The surface this nanobody covers is a strand and an adjoining loop, flanked by helices, with hydrophobic side chains bordered by acidic ones. It belongs to a probable molybdenum cofactor guanylyltransferase from Haloferax.

Target sequence: MTRVAGVVLAGGRSRRFGETDKALARLDGVPLVRRTAGRVMQATDELVLNCRRDQATALEDACADLDPTLALDIDPDTGPLGGIWTGLAATDAPLSAVVACDMPFVDPTLLEFLVAEADETGADVVVPRVEDGWFQTTQAVYRTASVSMAAEEVLDSGGGRILDAFESLDVRTVGAEVLDRFDPRTFENVNTQGELDAAEAEVRRRNTEMEWE

Starting nanobody: DVQLVESGGGLVQPGGSLRLSCAASGFTFRIYAMGWFRQAPGKEREFIGAIGRFGKSTYYAVSEKGRFTISRDNSKNTLYLQMNSLRPEDTAVYYCAAGKVLIRKRGKFLFGYWGQGTLVTVSS

The binder's CDR3 pairs with the target strand at L70 and L72, while CDR2 meets the target loop around I74. Numbering runs sequentially along each chain, without an antibody scheme. Every structure and outcome here comes from a computer model's assessment of the interface, with no assay behind it. Each candidate edits the working design, meaning the best binder so far.

## Candidate 1: I31K and S57W

In CDR1, I31 rests against target E152. In CDR2, S57 touches target I74 and hydrogen-bonds to its backbone. Swapped into the starting design, I31K and S57W boost predicted binding, and both carry forward.

K31 only grazes target E152 and D156, while W57 spreads over target I74, D75 and P76. The salt bridge to target D156 passes from binder R30 to binder R53. Lysine may suit its acidic surroundings, but this comparison cannot separate the edits.

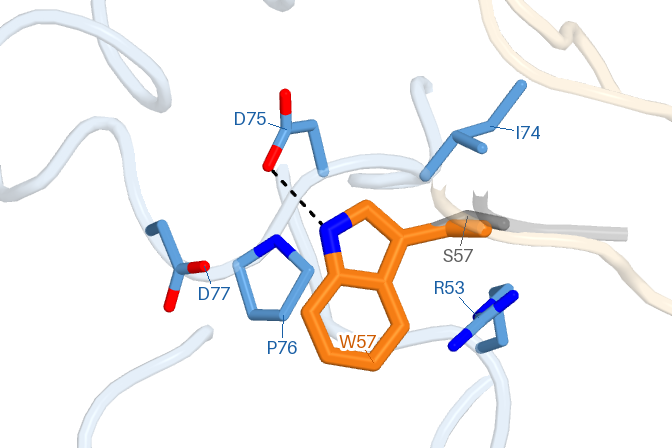
S57W near target I74, D75 and P76, with the old side chain gray, the new one orange and target residues blue. Only one of the repeated predictions is pictured each time, with dashes for its possible hydrogen bonds; the text follows the consensus of the predictions, so the two can differ.

## Candidate 2: K31H

K31H replaces the lysine loosely touching target E152 and D156. If it goes ahead, the working design is expected to be matched as a binder, so K31 stays.

Histidine hydrogen-bonds to target E152, and a backbone hydrogen bond returns between binder R53 and target D75. These bonds may do little more than replace bonds to water.

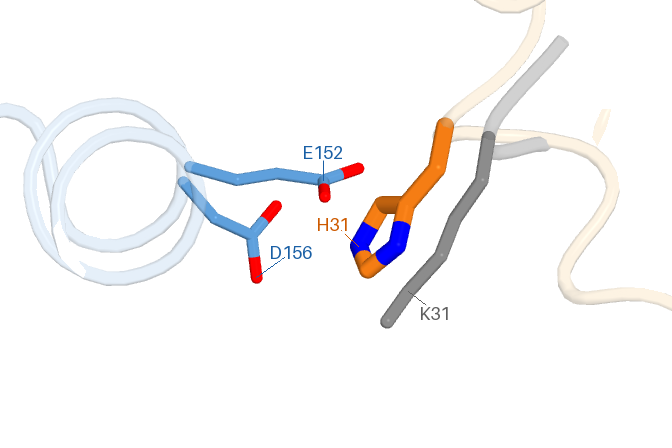
K31H beside target E152 and D156.

## Candidate 3: L102D

L102D changes a CDR3 leucine that lies against target L72 and I74 and pairs backbone to backbone with the former. Predicted binding suffers badly, and the leucine stays.

The model cannot place this variant reliably, so its contacts are unknown. Aspartate probably pays heavily for shedding water against a hydrophobic patch.

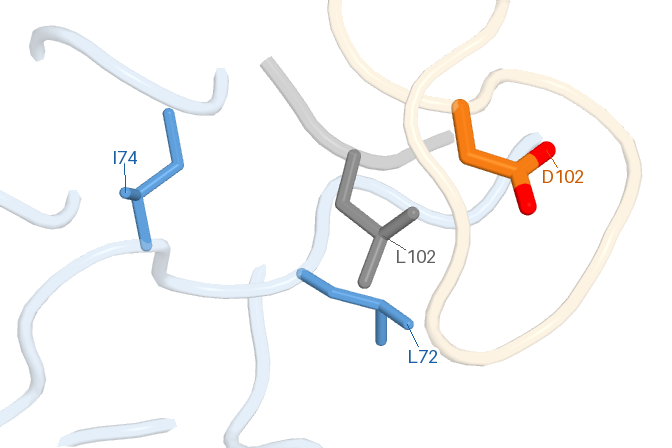
L102D with target L72 and I74.

## Candidate 4: A33V

A33, in CDR1, only just reaches target I74. Where A33V is made, computed affinity climbs, and valine joins the working design.

V33 now sits against target I74, and binder R53 gains contact with target W85. The extra methyl groups likely fill a small hydrophobic gap.

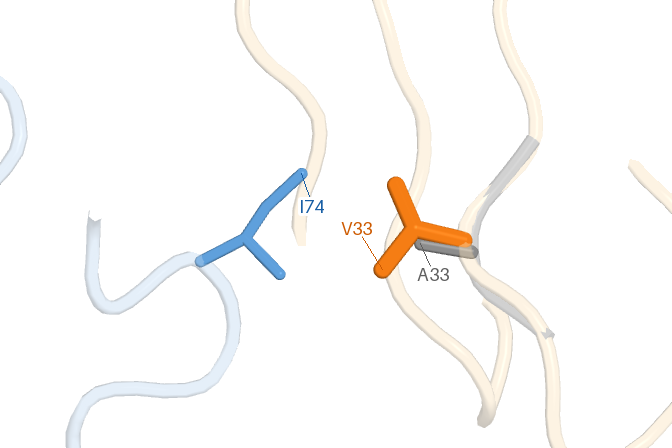
A33V next to target I74.

## Candidate 5: W57S

W57S returns serine in place of the tryptophan covering target I74, D75 and P76. The modelled interface is plausibly more stable, and the edit is kept.

Serine regains its hydrogen bond to the target I74 backbone, while target D75 gains a salt bridge from binder R53 and contact with binder F54. A smaller residue may let CDR2 settle better. This hints that I31K drove the earlier paired gain, although position 33 has changed since.

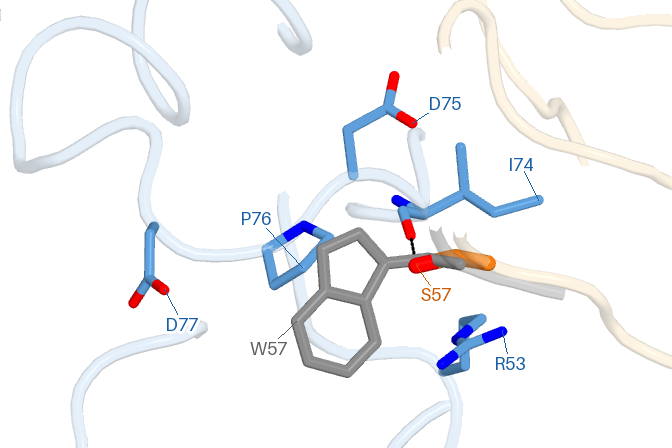
W57S beside target I74, D75 and P76.

## Candidate 6: K105R

In CDR3, K105 forms a salt bridge with target D67 and hydrogen-bonds to its backbone and to target T69. Swapped into the working design, K105R does not appreciably alter predicted binding, so lysine remains.

Arginine makes the same contacts, which probably explains the tie.

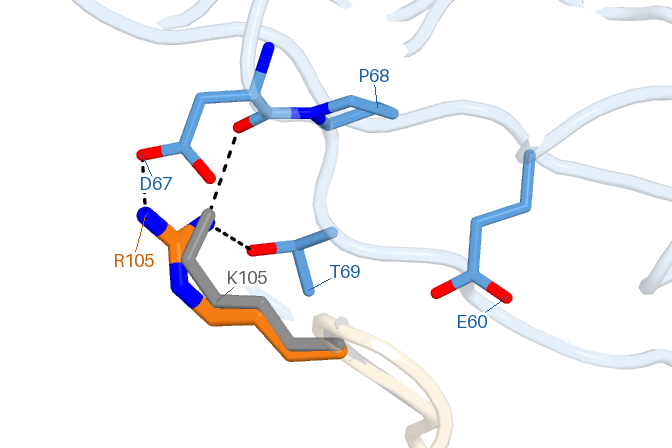
K105R among target D67, P68 and T69.

## Candidate 7: V101D

CDR3's V101 nestles against W85, T86, A89 and A90 on a target helix. If V101D goes ahead, the working design is predicted to be the better binder by far, so valine stays.

Of those contacts, aspartate keeps only target T86. Binder K100 also loses its salt bridge to target E152, although binder I103 picks up target A71. A charge seems poorly suited to this largely nonpolar patch.

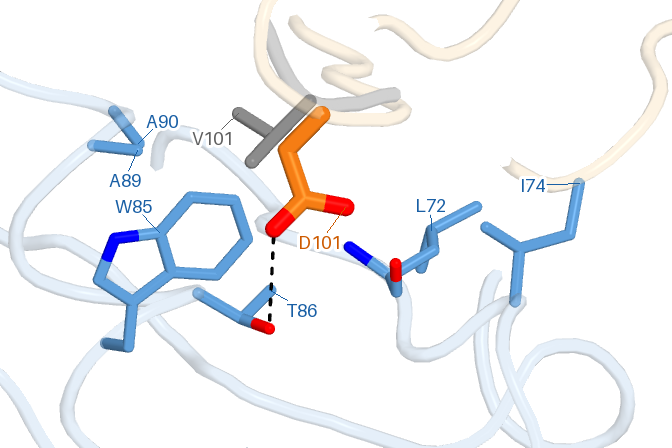
V101D with target W85, T86, A89 and A90.

## Candidate 8: I51D

I51D replaces a CDR2 isoleucine that brushes target I74. Predicted binding is essentially unaffected, and the edit is set aside.

D51 has no consistent target contact, which may be why its charge is tolerated. Binder R53 loses its salt bridge to target D75, binder F54 its contact there, and binder S57 its hydrogen bond, suggesting that these interactions are dispensable.

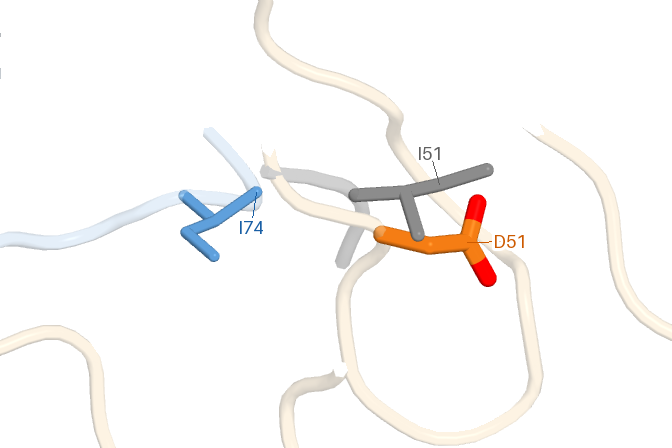
I51D near target I74.

## Candidate 9: I103N and F109L

In CDR3, I103 leans on target A90, and F109 skims target L72. After I103N and F109L, the modelled interface is plausibly much less stable, and neither is kept.

No reliable bound arrangement emerges. Asparagine may remove useful hydrophobic contact, or the loop may need phenylalanine for support, but either edit could be responsible.

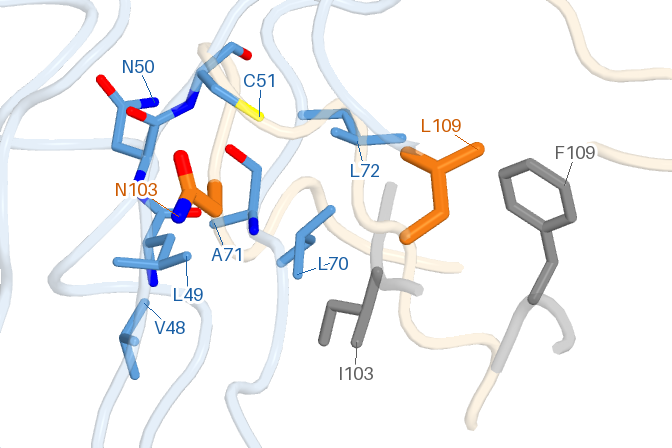
The I103N and F109L variant laid onto the earlier design's pose, with target L70, A71 and L72.

## Candidate 10: R53Y and L102I

Binder R53, in CDR2, forms a salt bridge with target D75 and touches target W85, while L102 covers target L72 and I74. Together, R53Y and L102I impair predicted binding and are dropped.

Y53 contacts target I74 and W85 without the salt bridge, and binder F54 loses target D75. I102 keeps leucine's contacts. The cost could lie in tyrosine's fit, isoleucine's different branching, or both.

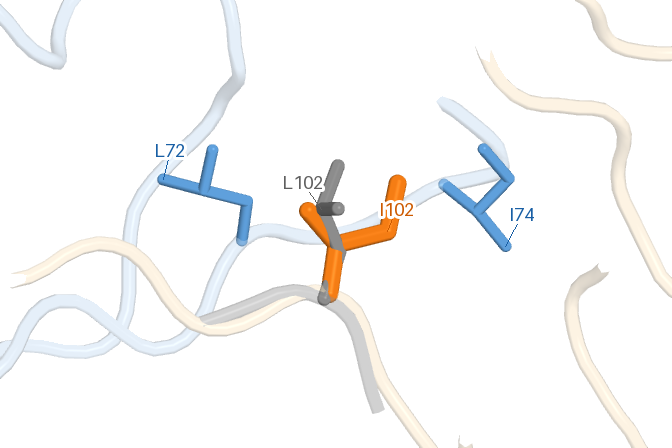
L102I against target L72 and I74.

## Candidate 11: S57Y

S57Y replaces the serine bonded to the backbone of target I74. The variant is expected to match the working design, which keeps serine.

Tyrosine instead lies against target P76 and D77 and hydrogen-bonds to the latter. That new bond, which tryptophan lacks, may help offset the cost of a bulky ring.

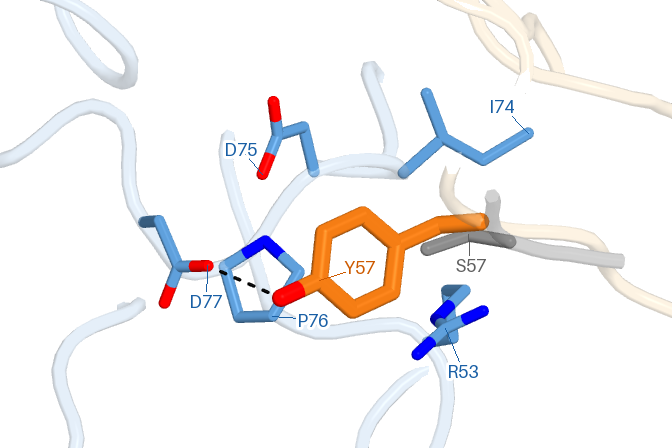
S57Y near target I74, P76 and D77.

## Candidate 12: T58V and F109Y

CDR2's T58 hydrogen-bonds through its backbone to target R53, and F109 lightly touches target L72. With T58V and F109Y, computed binding is about the same, and neither carries forward.

V58 retains the backbone bond, and Y109 makes fuller contact with target L72. Both edits may preserve what counts: the main chain at 58 and an aromatic ring at 109.

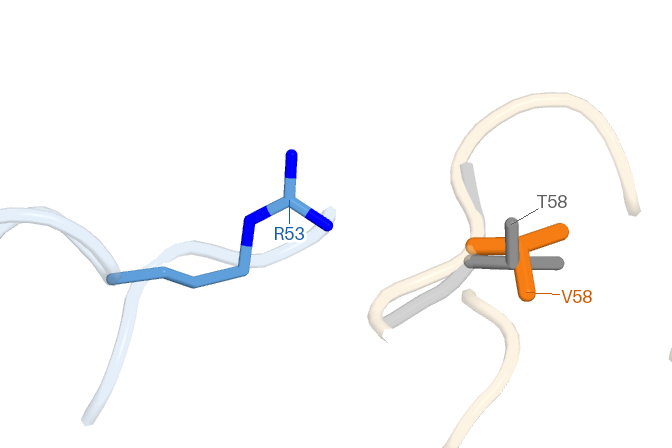
T58V beside target R53.

## Candidate 13: F54S and R104E

CDR2's F54 rests on target D75. CDR3's R104 forms a salt bridge with target E60, hydrogen-bonds to target T57 and pairs with the target L70 backbone. Where F54S and R104E are made, predicted affinity is preserved, and the working design stands.

S54 scarcely reaches target D75. E104 loses arginine's side-chain bonds and puts a like charge near target E60, yet keeps the backbone pairing and packs against target L70. That pairing may matter more than charge.

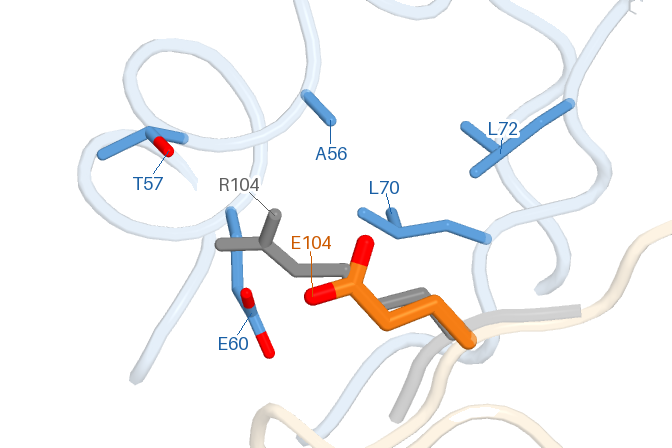
R104E with target T57, E60 and L70.

## Candidate 14: K105F

K105F removes the lysine bonded to target D67 and T69. The modelled interface is plausibly as stable as before, so K105 stays.

The ring lies across target D67, P68 and T69, and this packing may compensate for the lost polar bonds.

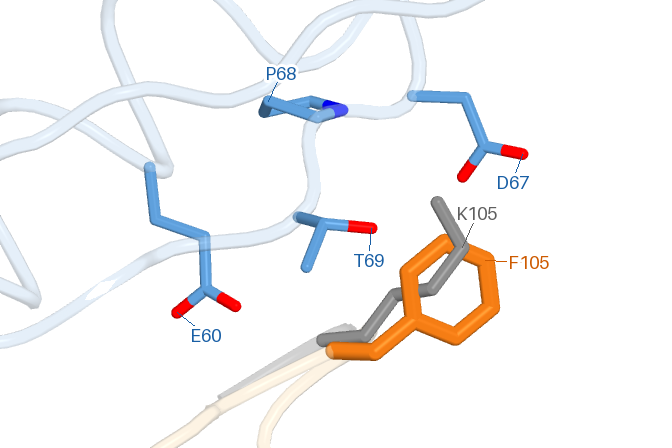
K105F alongside target D67, P68 and T69.

## Candidate 15: I51P and F54L

In CDR2, I51 grazes target I74, and F54 contacts target D75. Swapping in I51P and F54L leaves predicted binding about level, and neither is adopted.

Both new residues touch those partners only faintly. Binder S57 loses target I74 and binder T58 its bond to target R53, while binder R53 gains packing against target D75. The contacts do not explain why these losses cost so little.

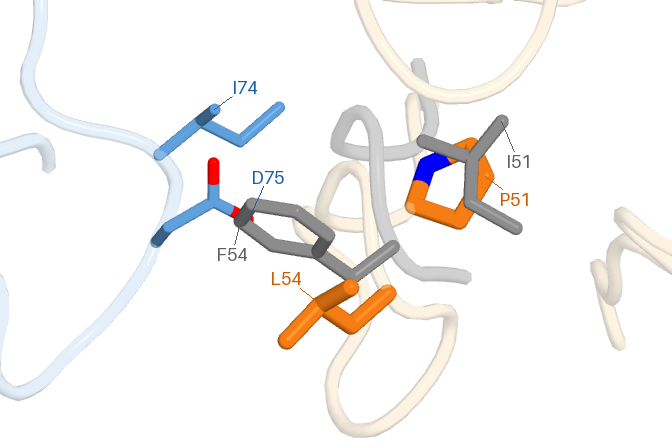
I51P and F54L near target I74 and D75.

## Candidate 16: K100R and R104E

In CDR3, K100 forms a salt bridge with target E152, while R104 engages target T57, E60 and L70. If K100R and R104E go ahead, the working design is predicted to be matched, so it stays unchanged.

R100 preserves its salt bridge. E104 again sits near the negative charge of target E60 while holding the target L70 backbone, further suggesting that charge at 104 is secondary.

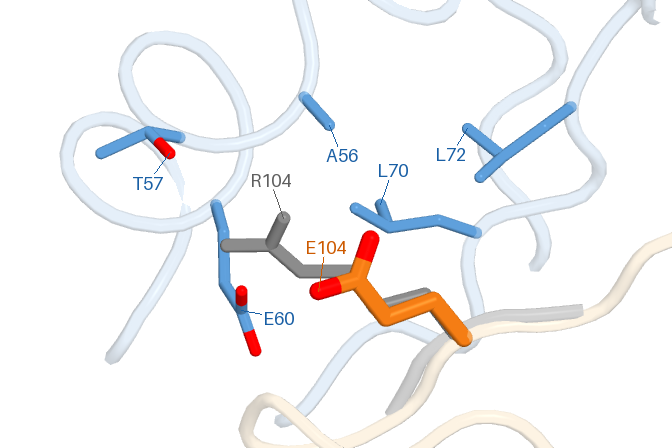
R104E among target A56, T57, E60 and L70.

## What this target wants

The best design overall is candidate 5, which differs from the start by I31K and A33V. It is predicted to bind far better, with a confidently modelled interface.

Final sequence: DVQLVESGGGLVQPGGSLRLSCAASGFTFRKYVMGWFRQAPGKEREFIGAIGRFGKSTYYAVSEKGRFTISRDNSKNTLYLQMNSLRPEDTAVYYCAAGKVLIRKRGKFLFGYWGQGTLVTVSS

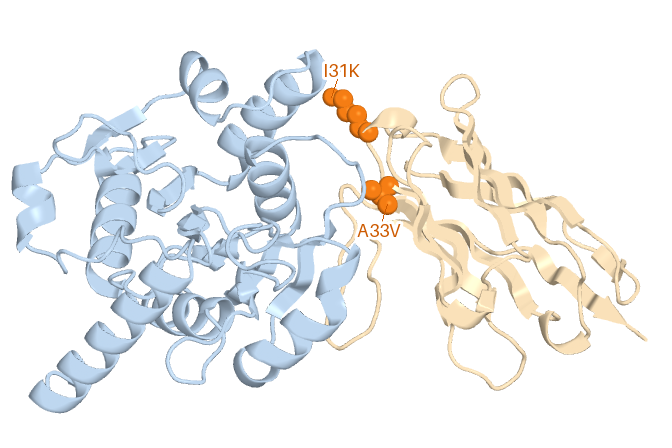
The whole final complex, with the target pale blue, the binder pale orange and side chains that differ from the start as orange spheres.

The predictions favor a hydrophobic center: binder V101 against the target helix from W85 to A90, binder L102 over target L72 and I74, and valine rather than alanine at 33 to reach target I74. CDR3's backbone pairing with target L70 and L72 appears to hold this arrangement in place.

Around that center, the binder has more freedom. Lysine or histidine serves at 31, and serine or tyrosine at 57, where tryptophan does less well. Position 105 accepts lysine, arginine or phenylalanine, and 104 tolerates charge reversal in both pairings tried.

Above all, the predictions argue against aspartate at binder positions 101 and 102. They also favor keeping I103 with an aromatic residue at 109, and binder R53 with L102, although those preferences rest on paired edits whose individual effects remain unresolved.